A histidine near the end of a helix is the landmark of this site, where it meets aromatic side chains of the starting nanobody. It belongs to a YlbF family regulator from Eubacteriales, possibly just one domain of that protein. Every structure here is computed, and every statement about binding is inferred from those structures rather than measured.

The target sequence: MDRIIEKNLEALVYAVKNSQEYAEYQRIRELVHADPEKEKAIHEFRRRNFELHMRRDVDLFTETDRLEREFAPLRAEPYVNEYLAAELAVCRMVQHINYRLMEEIEFDLGFE

The starting nanobody: EVQLVESGGGLVQAGESLRLSCAASGSLFFIWLTGWYRQPPGKQREGVAAIIFDGRIKYAESVKGRFAISKANAKNTVYLQMNSLRPEDTAVYYCKVLEGYFSYWGQGTQVTVSS

Structure prediction before any mutation:
Amino acid sequence: MDRIIEKNLEALVYAVKNSQEYAEYQRIRELVHADPEKEKAIHEFRRRNFELHMRRDVDLFTETDRLEREFAPLRAEPYVNEYLAAELAVCRMVQHINYRLMEEIEFDLGFE
Amino acid sequence: EVQLVESGGGLVQAGESLRLSCAASGSLFFIWLTGWYRQPPGKQREGVAAIIFDGRIKYAESVKGRFAISKANAKNTVYLQMNSLRPEDTAVYYCKVLEGYFSYWGQGTQVTVSS
Repeated sequence: MDRIIEKNLEALVYAVKNSQEYAEYQRIRELVHADPEKEKAIHEFRRRNFELHMRRDVDLFTETDRLEREFAPLRAEPYVNEYLAAELAVCRMVQHINYRLMEEIEFDLGFE
Repeated sequence: EVQLVESGGGLVQAGESLRLSCAASGSLFFIWLTGWYRQPPGKQREGVAAIIFDGRIKYAESVKGRFAISKANAKNTVYLQMNSLRPEDTAVYYCKVLEGYFSYWGQGTQVTVSS
């Protein structure tokens, strides 16, 4: 890889790691990791959510509502919704970086 | 911050049509579902129509054949075409986006169908 590209990539990674979004994510992640049962429950919720949306033979209106009700007590516990929101904020930041890069170098794959 | 704005509601006679629009603004990551829900007077909110992340479209049985959901990707807008309206379709209609694990709802638009 070009040394200039590598140097700027390292600077970008440093900036991301020092962002408010990443700092908040790391802070909450540590709190969640300190409670293994809570962490396990969060992973189960994520898995259940993914599996539900992959199903082709269910009423997603009813089943989505049922899943939200089932996990509402978990999401009311300290740090759970904050963790999920902080993770999403980091995902949005990374997606924005990727979008800006593709747009600014005018790299279009032509699939429109 | 994600914002959803509905428009197109109103008062119509049974048998007439309406088209609802929902414009989304803000940065979104991964959207599982974009769709329409409604809350009839004195009842719980219920699903009406949705577009799933993989392109599948789902309708409530009560609206199949009468309502059509569509999406204009360039405008970041989802539409609900409501044909052959009935008094029982009277409700506040809400746009919903499920991003990751969070539901975002519009303010709602009133649809009233008189006989």

Numbering runs sequentially along each chain, with no antibody scheme. The histidine is target His53, and the binder's Trp32 (CDR1) and Phe53 (CDR2) both lie against it. CDR2 also meets target Leu60 and Phe61, while CDR3 reaches a helical surface that includes Phe45, Leu84 and Leu88. Each step makes substitutions in the template, the best design so far, and they carry forward only if the variant improves on it.

The first variant, Arg56→Gln in CDR2 with Ser103→Tyr in CDR3, is annotated as affinity-lowering in the prediction. The binder's arginine sits close to the target's own Arg56, and glutamine replaces that like-charge pairing with a hydrogen bond. However, it gives up the arginine's hydrogen bonds to the backbone of target His53 and Arg55. Tyr103 still bonds to target Glu68, but CDR1 loses backbone bonds to target Arg92 and Gln95. Relieving an apparent repulsion may cost more than it returns, though either substitution could be responsible.

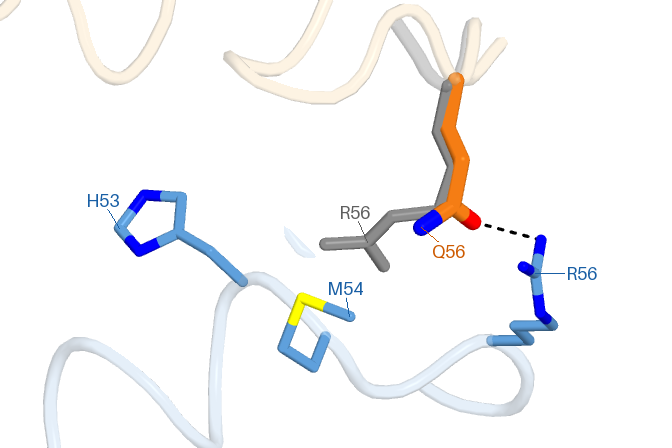
Arg56→Gln beside target His53, Met54 and Arg56, with the old binder laid onto the new pose; in close-ups the old side chain is gray, the new one orange and target residues blue. Each close-up shows one of several predicted models, with close polar atoms joined by dashes; the description keeps to bonds found in a majority of the models.

I'd call the next step, Ala50→Ile with Phe53→Thr in CDR2, neutral for predicted binding. Isoleucine keeps alanine's contact with target Phe61 and also reaches Leu60. Threonine has no lasting hold on the target, where the ring lay against His53 and Met54. The gain and loss may cancel, or both may be minor.

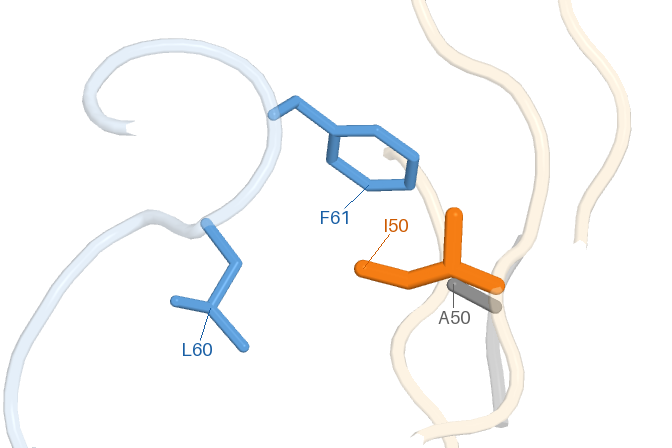
Ala50→Ile with target Leu60 and Phe61.

Looking at Phe53→Leu with Tyr101→Thr, the predicted binding verdict is unfavorable. In CDR3, Tyr101 nestles among target Phe45, Arg46, Asn49 and Leu84. Threonine hydrogen-bonds to target Arg75 but retains only Phe45 from that group, and Leu53 merely grazes target Phe50. Since the previous step tolerates losing the ring at 53, the ring at 101 is the likelier loss.

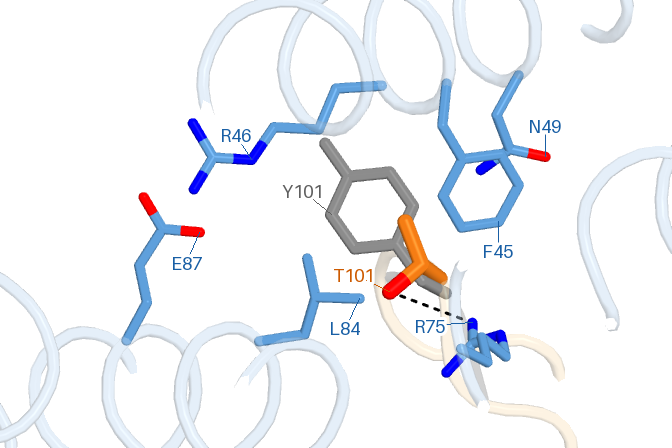
Tyr101→Thr among target Phe45, Arg46, Asn49, Arg75, Leu84 and Glu87.

The Lys96→Arg, Tyr101→Phe variant looks like neither a better nor a worse binder than the template in the model. Phenylalanine reproduces the tyrosine's packing and its backbone bond to target Arg75, suggesting that the hydroxyl is dispensable. At the base of CDR3, Arg96 keeps the salt bridge to target Glu68 and adds another to Asp65, with no evident benefit. Exposed salt bridges often yield little because water solvates the separate charges so well.

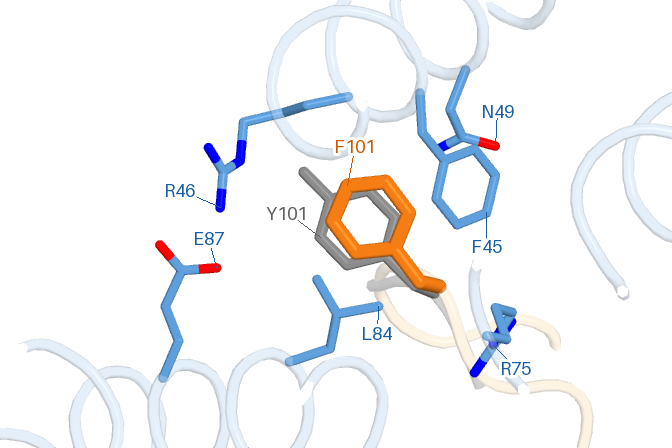
Tyr101→Phe among target Phe45, Arg46, Asn49, Arg75, Leu84 and Glu87.

Variant Trp32→Tyr, Phe102→Tyr is annotated as strongly affinity-lowering by prediction. In the template, Trp32 rests against target Phe50 and His53, and Phe102 of CDR3 covers target Leu84 and Ala85. The variant cannot be placed reliably, so there are no new contacts to read. A hydroxyl could be costly on that nonpolar patch, but this is conjecture.

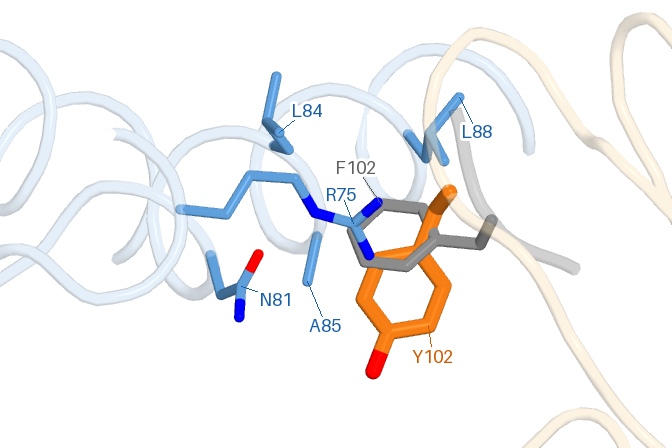
Phe102→Tyr with target Arg75, Asn81, Leu84, Ala85 and Leu88.

I'd call Trp32→Leu with Ile52→Val neutral for modelled binding. Leu32 keeps target His53 but lets go of Phe50, and the shorter Val52 in CDR2 only brushes target Leu60 and His53. Meanwhile the binder's Leu33 reaches Leu60 and its Leu98 reaches His53. Neighbors apparently make up for the smaller side chains.

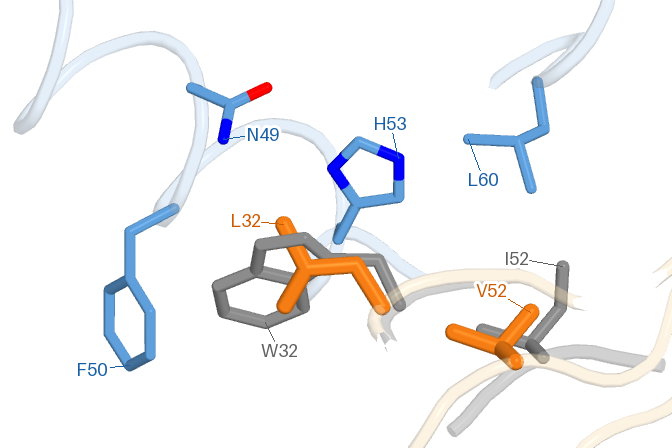
Trp32→Leu and Ile52→Val with target Asn49, Phe50, His53 and Leu60.

For Gly100→Lys with Phe102→Ser, both in CDR3, the computed verdict is unfavorable. Gly100 has only a glancing contact with target Asn49, while Phe102 supplies the hydrophobic cover for target Leu84 and Ala85. No trustworthy arrangement emerges for the variant. Serine is too small and polar to replace that cover, although the new charge could also contribute.

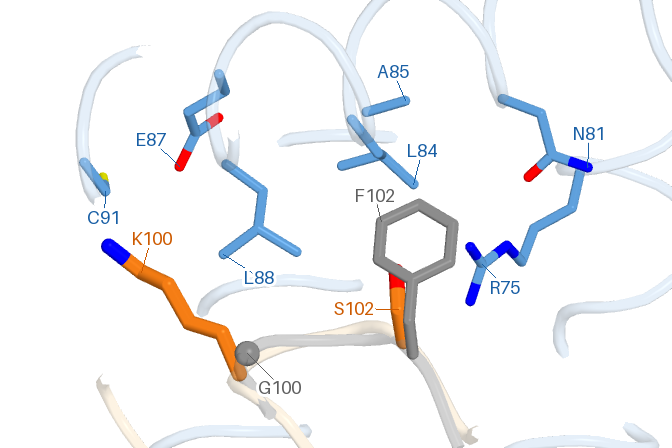
Phe102→Ser and Gly100→Lys with target Arg75, Asn81, Leu84, Ala85, Glu87, Leu88 and Cys91.

The Trp32→Leu, Phe53→Ser variant looks about level with the template in predicted binding. Leu32 again holds target His53, Ser53 makes no consistent contact, and the binder's Phe30 picks up target Leu88 and Cys91. Both aromatic rings around His53 are gone at no clear cost, a reminder that a conspicuous contact need not be essential.

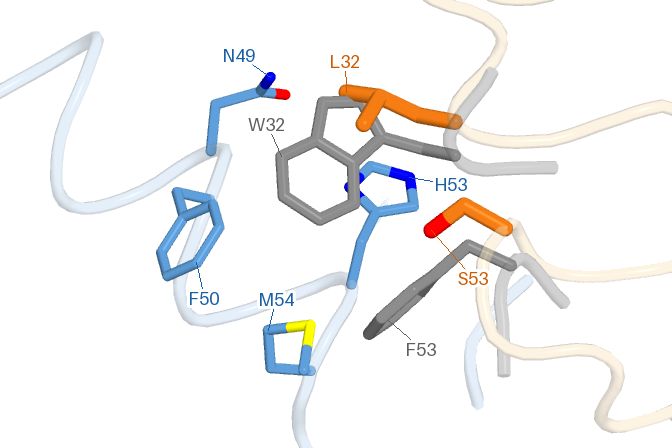
Trp32→Leu and Phe53→Ser with target Asn49, Phe50, His53 and Met54.

Phe53→Asp with Tyr59→Val, both in CDR2, is annotated as affinity-preserving in the prediction. Aspartate trades the ring's packing for a hydrogen bond to target His53, and position 59 only skims target Phe61 with either side chain. Binder position 53 seems to accept even a charge.

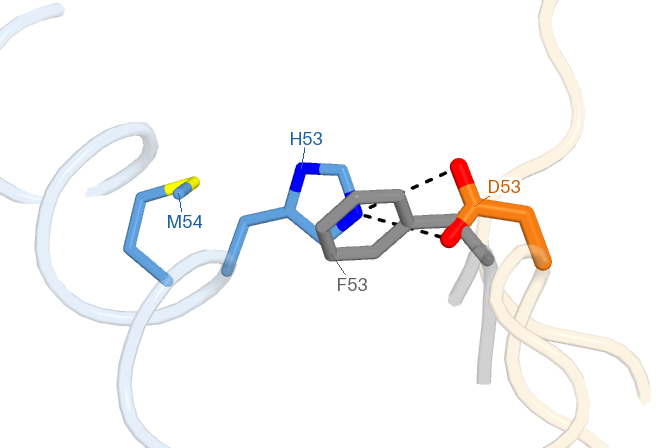
Phe53→Asp with target His53 and Met54.

I'd call Lys58→Tyr in CDR2 with Ser103→Asn in CDR3 a predicted winner for binding the target. Lys58 hovers near target Arg56, Val58 and Phe61 without engaging them, whereas tyrosine settles against Leu60, as does the binder's Leu33. Asn103 preserves the hydrogen bond to target Glu68, and the salt bridge from binder Asp54 to target Arg56 disappears. Better burial of Leu60 is a plausible explanation, though neither substitution is tested alone. Both enter the template.

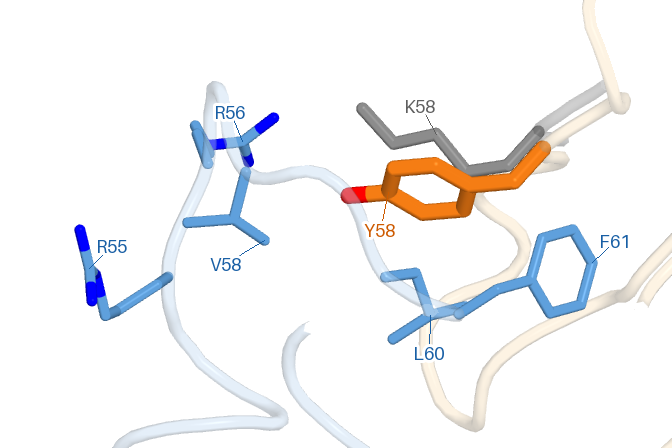
Lys58→Tyr with target Arg55, Arg56, Val58, Leu60 and Phe61.

Looking at Ile52→Met with Phe102→Ile, the predicted verdict against this new template is unfavorable. Met52 keeps target Leu60 and adds His53, while the binder's Phe53 loses that histidine. Phe102 now spans target Asn81, Leu84 and Ala85; isoleucine keeps only Leu84 and shifts toward Leu88. If position 102 is the cause, hydrophobicity alone is not enough there, and the flat ring's shape matters too.

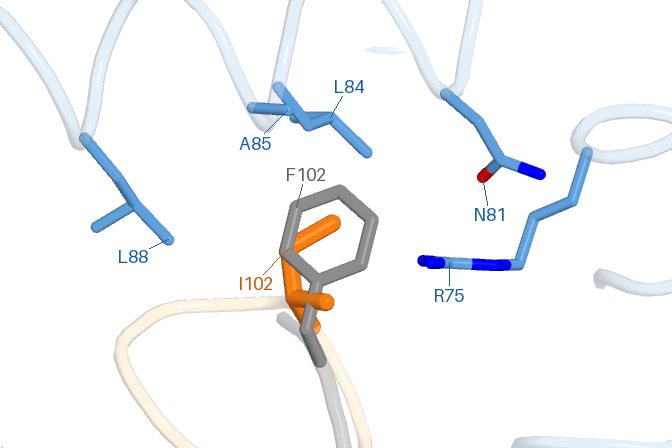
Phe102→Ile with target Arg75, Asn81, Leu84, Ala85 and Leu88.

The Ala50→Val, Tyr101→Gln variant is modelled as a much worse binder than the template. Val50 still touches target Phe61, though binder Leu33 slips off target Leu60. Gln101 keeps target Phe45 and the backbone bond to Arg75 but abandons Arg46, Asn49 and Leu84, much as threonine does. With the larger isoleucine tolerated at 50 earlier, suspicion again falls on losing the ring at 101.

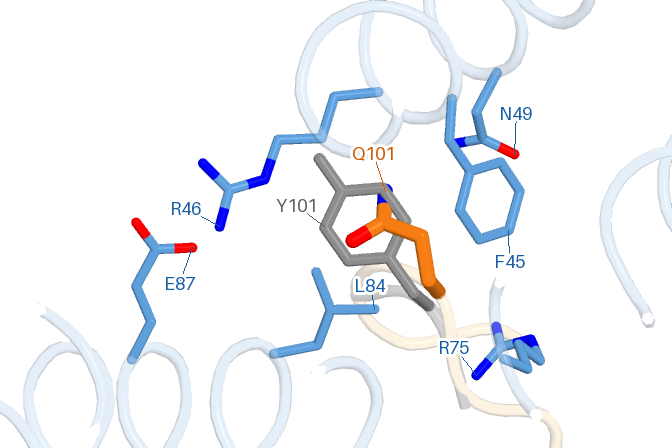
Tyr101→Gln among target Phe45, Arg46, Asn49, Arg75, Leu84 and Glu87.

Variant Phe29→Tyr, Trp32→Leu, both in CDR1, is annotated as preserving the predicted affinity. In this template Phe29 lies along target Arg92, Gln95 and His96. Tyrosine stays there and adds a hydrogen bond to His96, which suits such polar surroundings. Leu32 drops target Phe50 while binder Leu98 moves onto His53, and the net effect is negligible.

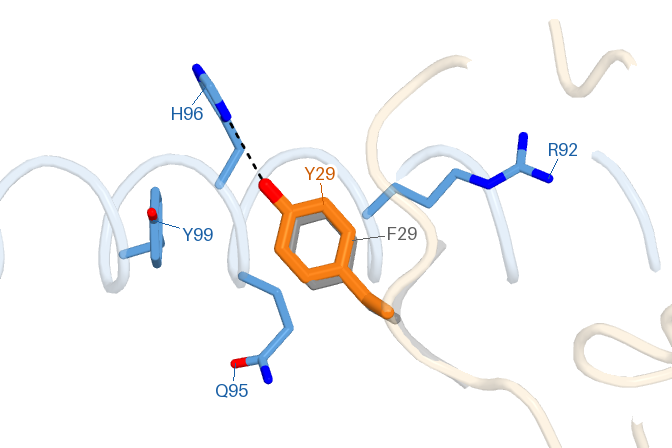
Phe29→Tyr with target Arg92, Gln95, His96 and Tyr99.

I'd call Phe29→Tyr with Gly100→Phe a predicted loser for binding the target. Tyr29 again bonds to target His96 and also touches Tyr99. Phe100 reaches target Leu88 and Cys91, which glycine does not, while binder Phe102 loses target Asn81. The added contacts do not explain the decline; perhaps a rigid ring fits this part of the loop awkwardly.

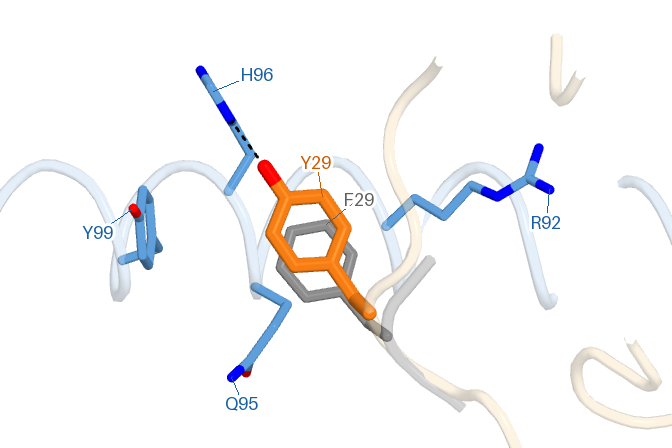
Phe29→Tyr with target Arg92, Gln95, His96 and Tyr99.

When Trp32→Leu with Ile52→Val is tried on the present template, the computed binding verdict is neutral. This time Leu32 keeps both target Phe50 and His53, and Val52 moves from target Leu60 to His53. The binder's Leu33 and Leu98 also gather around the histidine, while its Tyr101 loses target Asn49. The region seems able to repack in roughly equivalent ways.

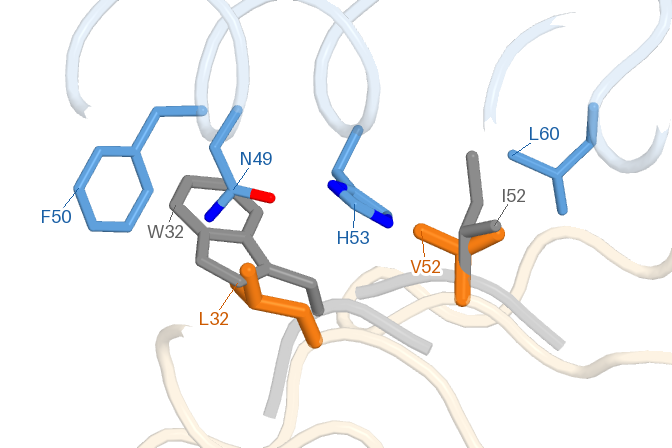
Trp32→Leu and Ile52→Val with target Asn49, Phe50, His53 and Leu60.

The Ile52→Phe, Phe102→Lys variant looks like a far worse binder than the template in the prediction. Ile52 normally touches target Leu60, and Phe102 covers Asn81, Leu84 and Ala85, but the variant has no dependable binding mode to compare. Lysine would bring charge to a largely nonpolar patch near target Arg75, and a ring at 52 might crowd its neighbors.

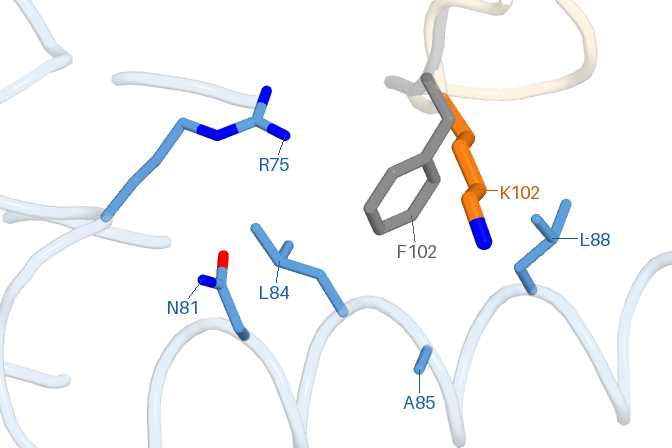
Phe102→Lys with target Arg75, Asn81, Leu84, Ala85 and Leu88.

Variant Phe29→Tyr, Gly100→Met is annotated as affinity-enhancing in the prediction. Tyr29 makes its hydrogen bond to target His96. Met100 lies across target Glu87, Leu88 and Cys91, and its backbone bonds to Asn49, which glycine only grazes. Binder Phe102 exchanges target Asn81 for Leu88. This variant differs from the earlier Tyr29, Phe100 design only at position 100, so methionine is favored over phenylalanine there, probably because a flexible chain follows the helix surface more easily. Both substitutions join the template.

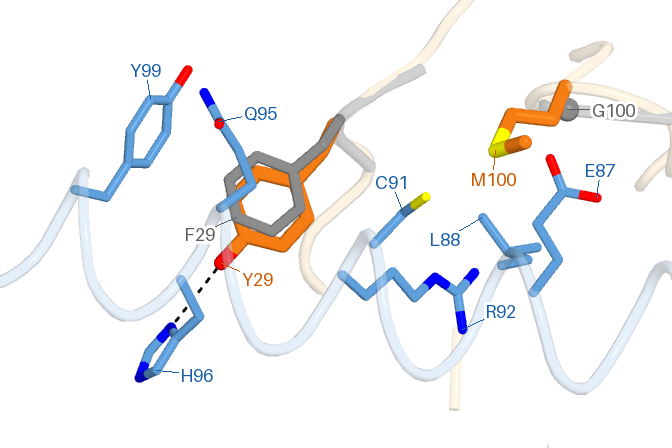
Phe29→Tyr and Gly100→Met with target Glu87, Leu88, Cys91, Arg92, Gln95, His96 and Tyr99.

On this updated template, I'd call Trp32→Leu with Ile52→Val neutral for expected binding. Leu32 holds target Phe50 and His53, and Val52 again leaves Leu60 for His53. The binder's Arg56 and Tyr58 gain hydrogen bonds to the backbone of target Met54 and Arg55, respectively, while its Tyr101 loses target Asn49. The rearrangement brings no clear advantage.

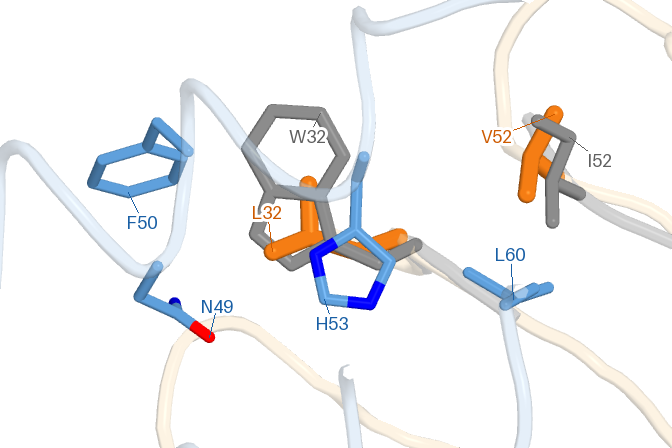
Trp32→Leu and Ile52→Val with target Asn49, Phe50, His53 and Leu60.

Looking at Trp32→Arg with Tyr58→Lys, the predicted verdict is strongly unfavorable. Arg32 makes only faint contact with target Asn49, Phe50 and His53, where tryptophan fits snugly against the latter two. Lys58 bonds to the backbone of target Arg56 but no longer covers Leu60. Both substitutions replace hydrophobic packing with positive charge near the target's arginine-bearing loop, so both may contribute.

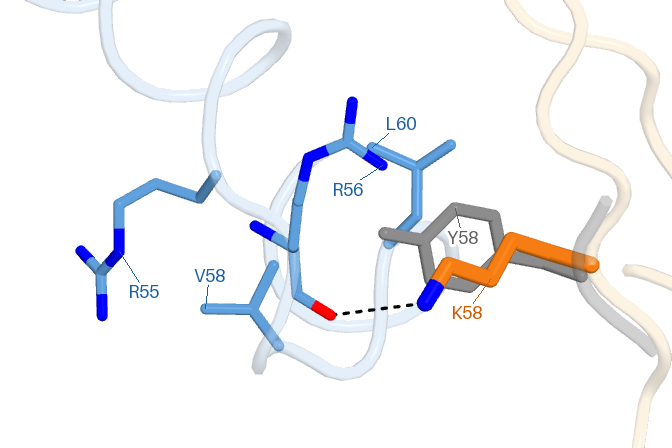
Tyr58→Lys with target Arg55, Arg56, Val58 and Leu60.

The best design overall carries Phe29→Tyr, Lys58→Tyr, Gly100→Met and Ser103→Asn. It is predicted to bind far better than the starting nanobody, with a confidently modelled interface.

Its sequence: EVQLVESGGGLVQAGESLRLSCAASGSLYFIWLTGWYRQPPGKQREGVAAIIFDGRIYYAESVKGRFAISKANAKNTVYLQMNSLRPEDTAVYYCKVLEMYFNYWGQGTQVTVSS

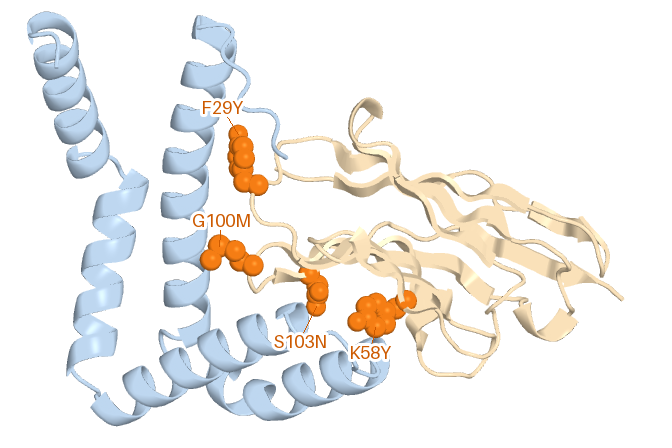
The whole final complex, with the target pale blue, the binder pale orange and side chains that differ from the start as orange spheres.

What this target wants, as far as paired substitutions can tell, is well-fitted hydrophobic cover with hydrogen bonds around it. In the binder's CDR3, the predictions favor tyrosine or phenylalanine at 101 against target Phe45, Arg46, Asn49 and Leu84, phenylalanine at 102 over Leu84 and Ala85, and methionine at 100 across Leu88 and Cys91. Elsewhere in the binder they favor tyrosine at 58 against target Leu60, an aromatic ring at 29 beside target His96, and tryptophan or leucine at 32 against target His53. Binder position 53 is permissive. The best design also retains hydrogen bonds from its Arg56 to the target backbone and from its Asn103 to target Glu68, along with untested links from its Glu99 and Tyr104 to target Arg92.

The predictions argue against nonaromatic polar residues at binder position 101, any of the tested replacements for Phe102, phenylalanine or lysine at 100, and positive charge at 32 and 58 together. They also give little reason to add a salt bridge or hydrogen bond for its own sake, especially at the expense of packing.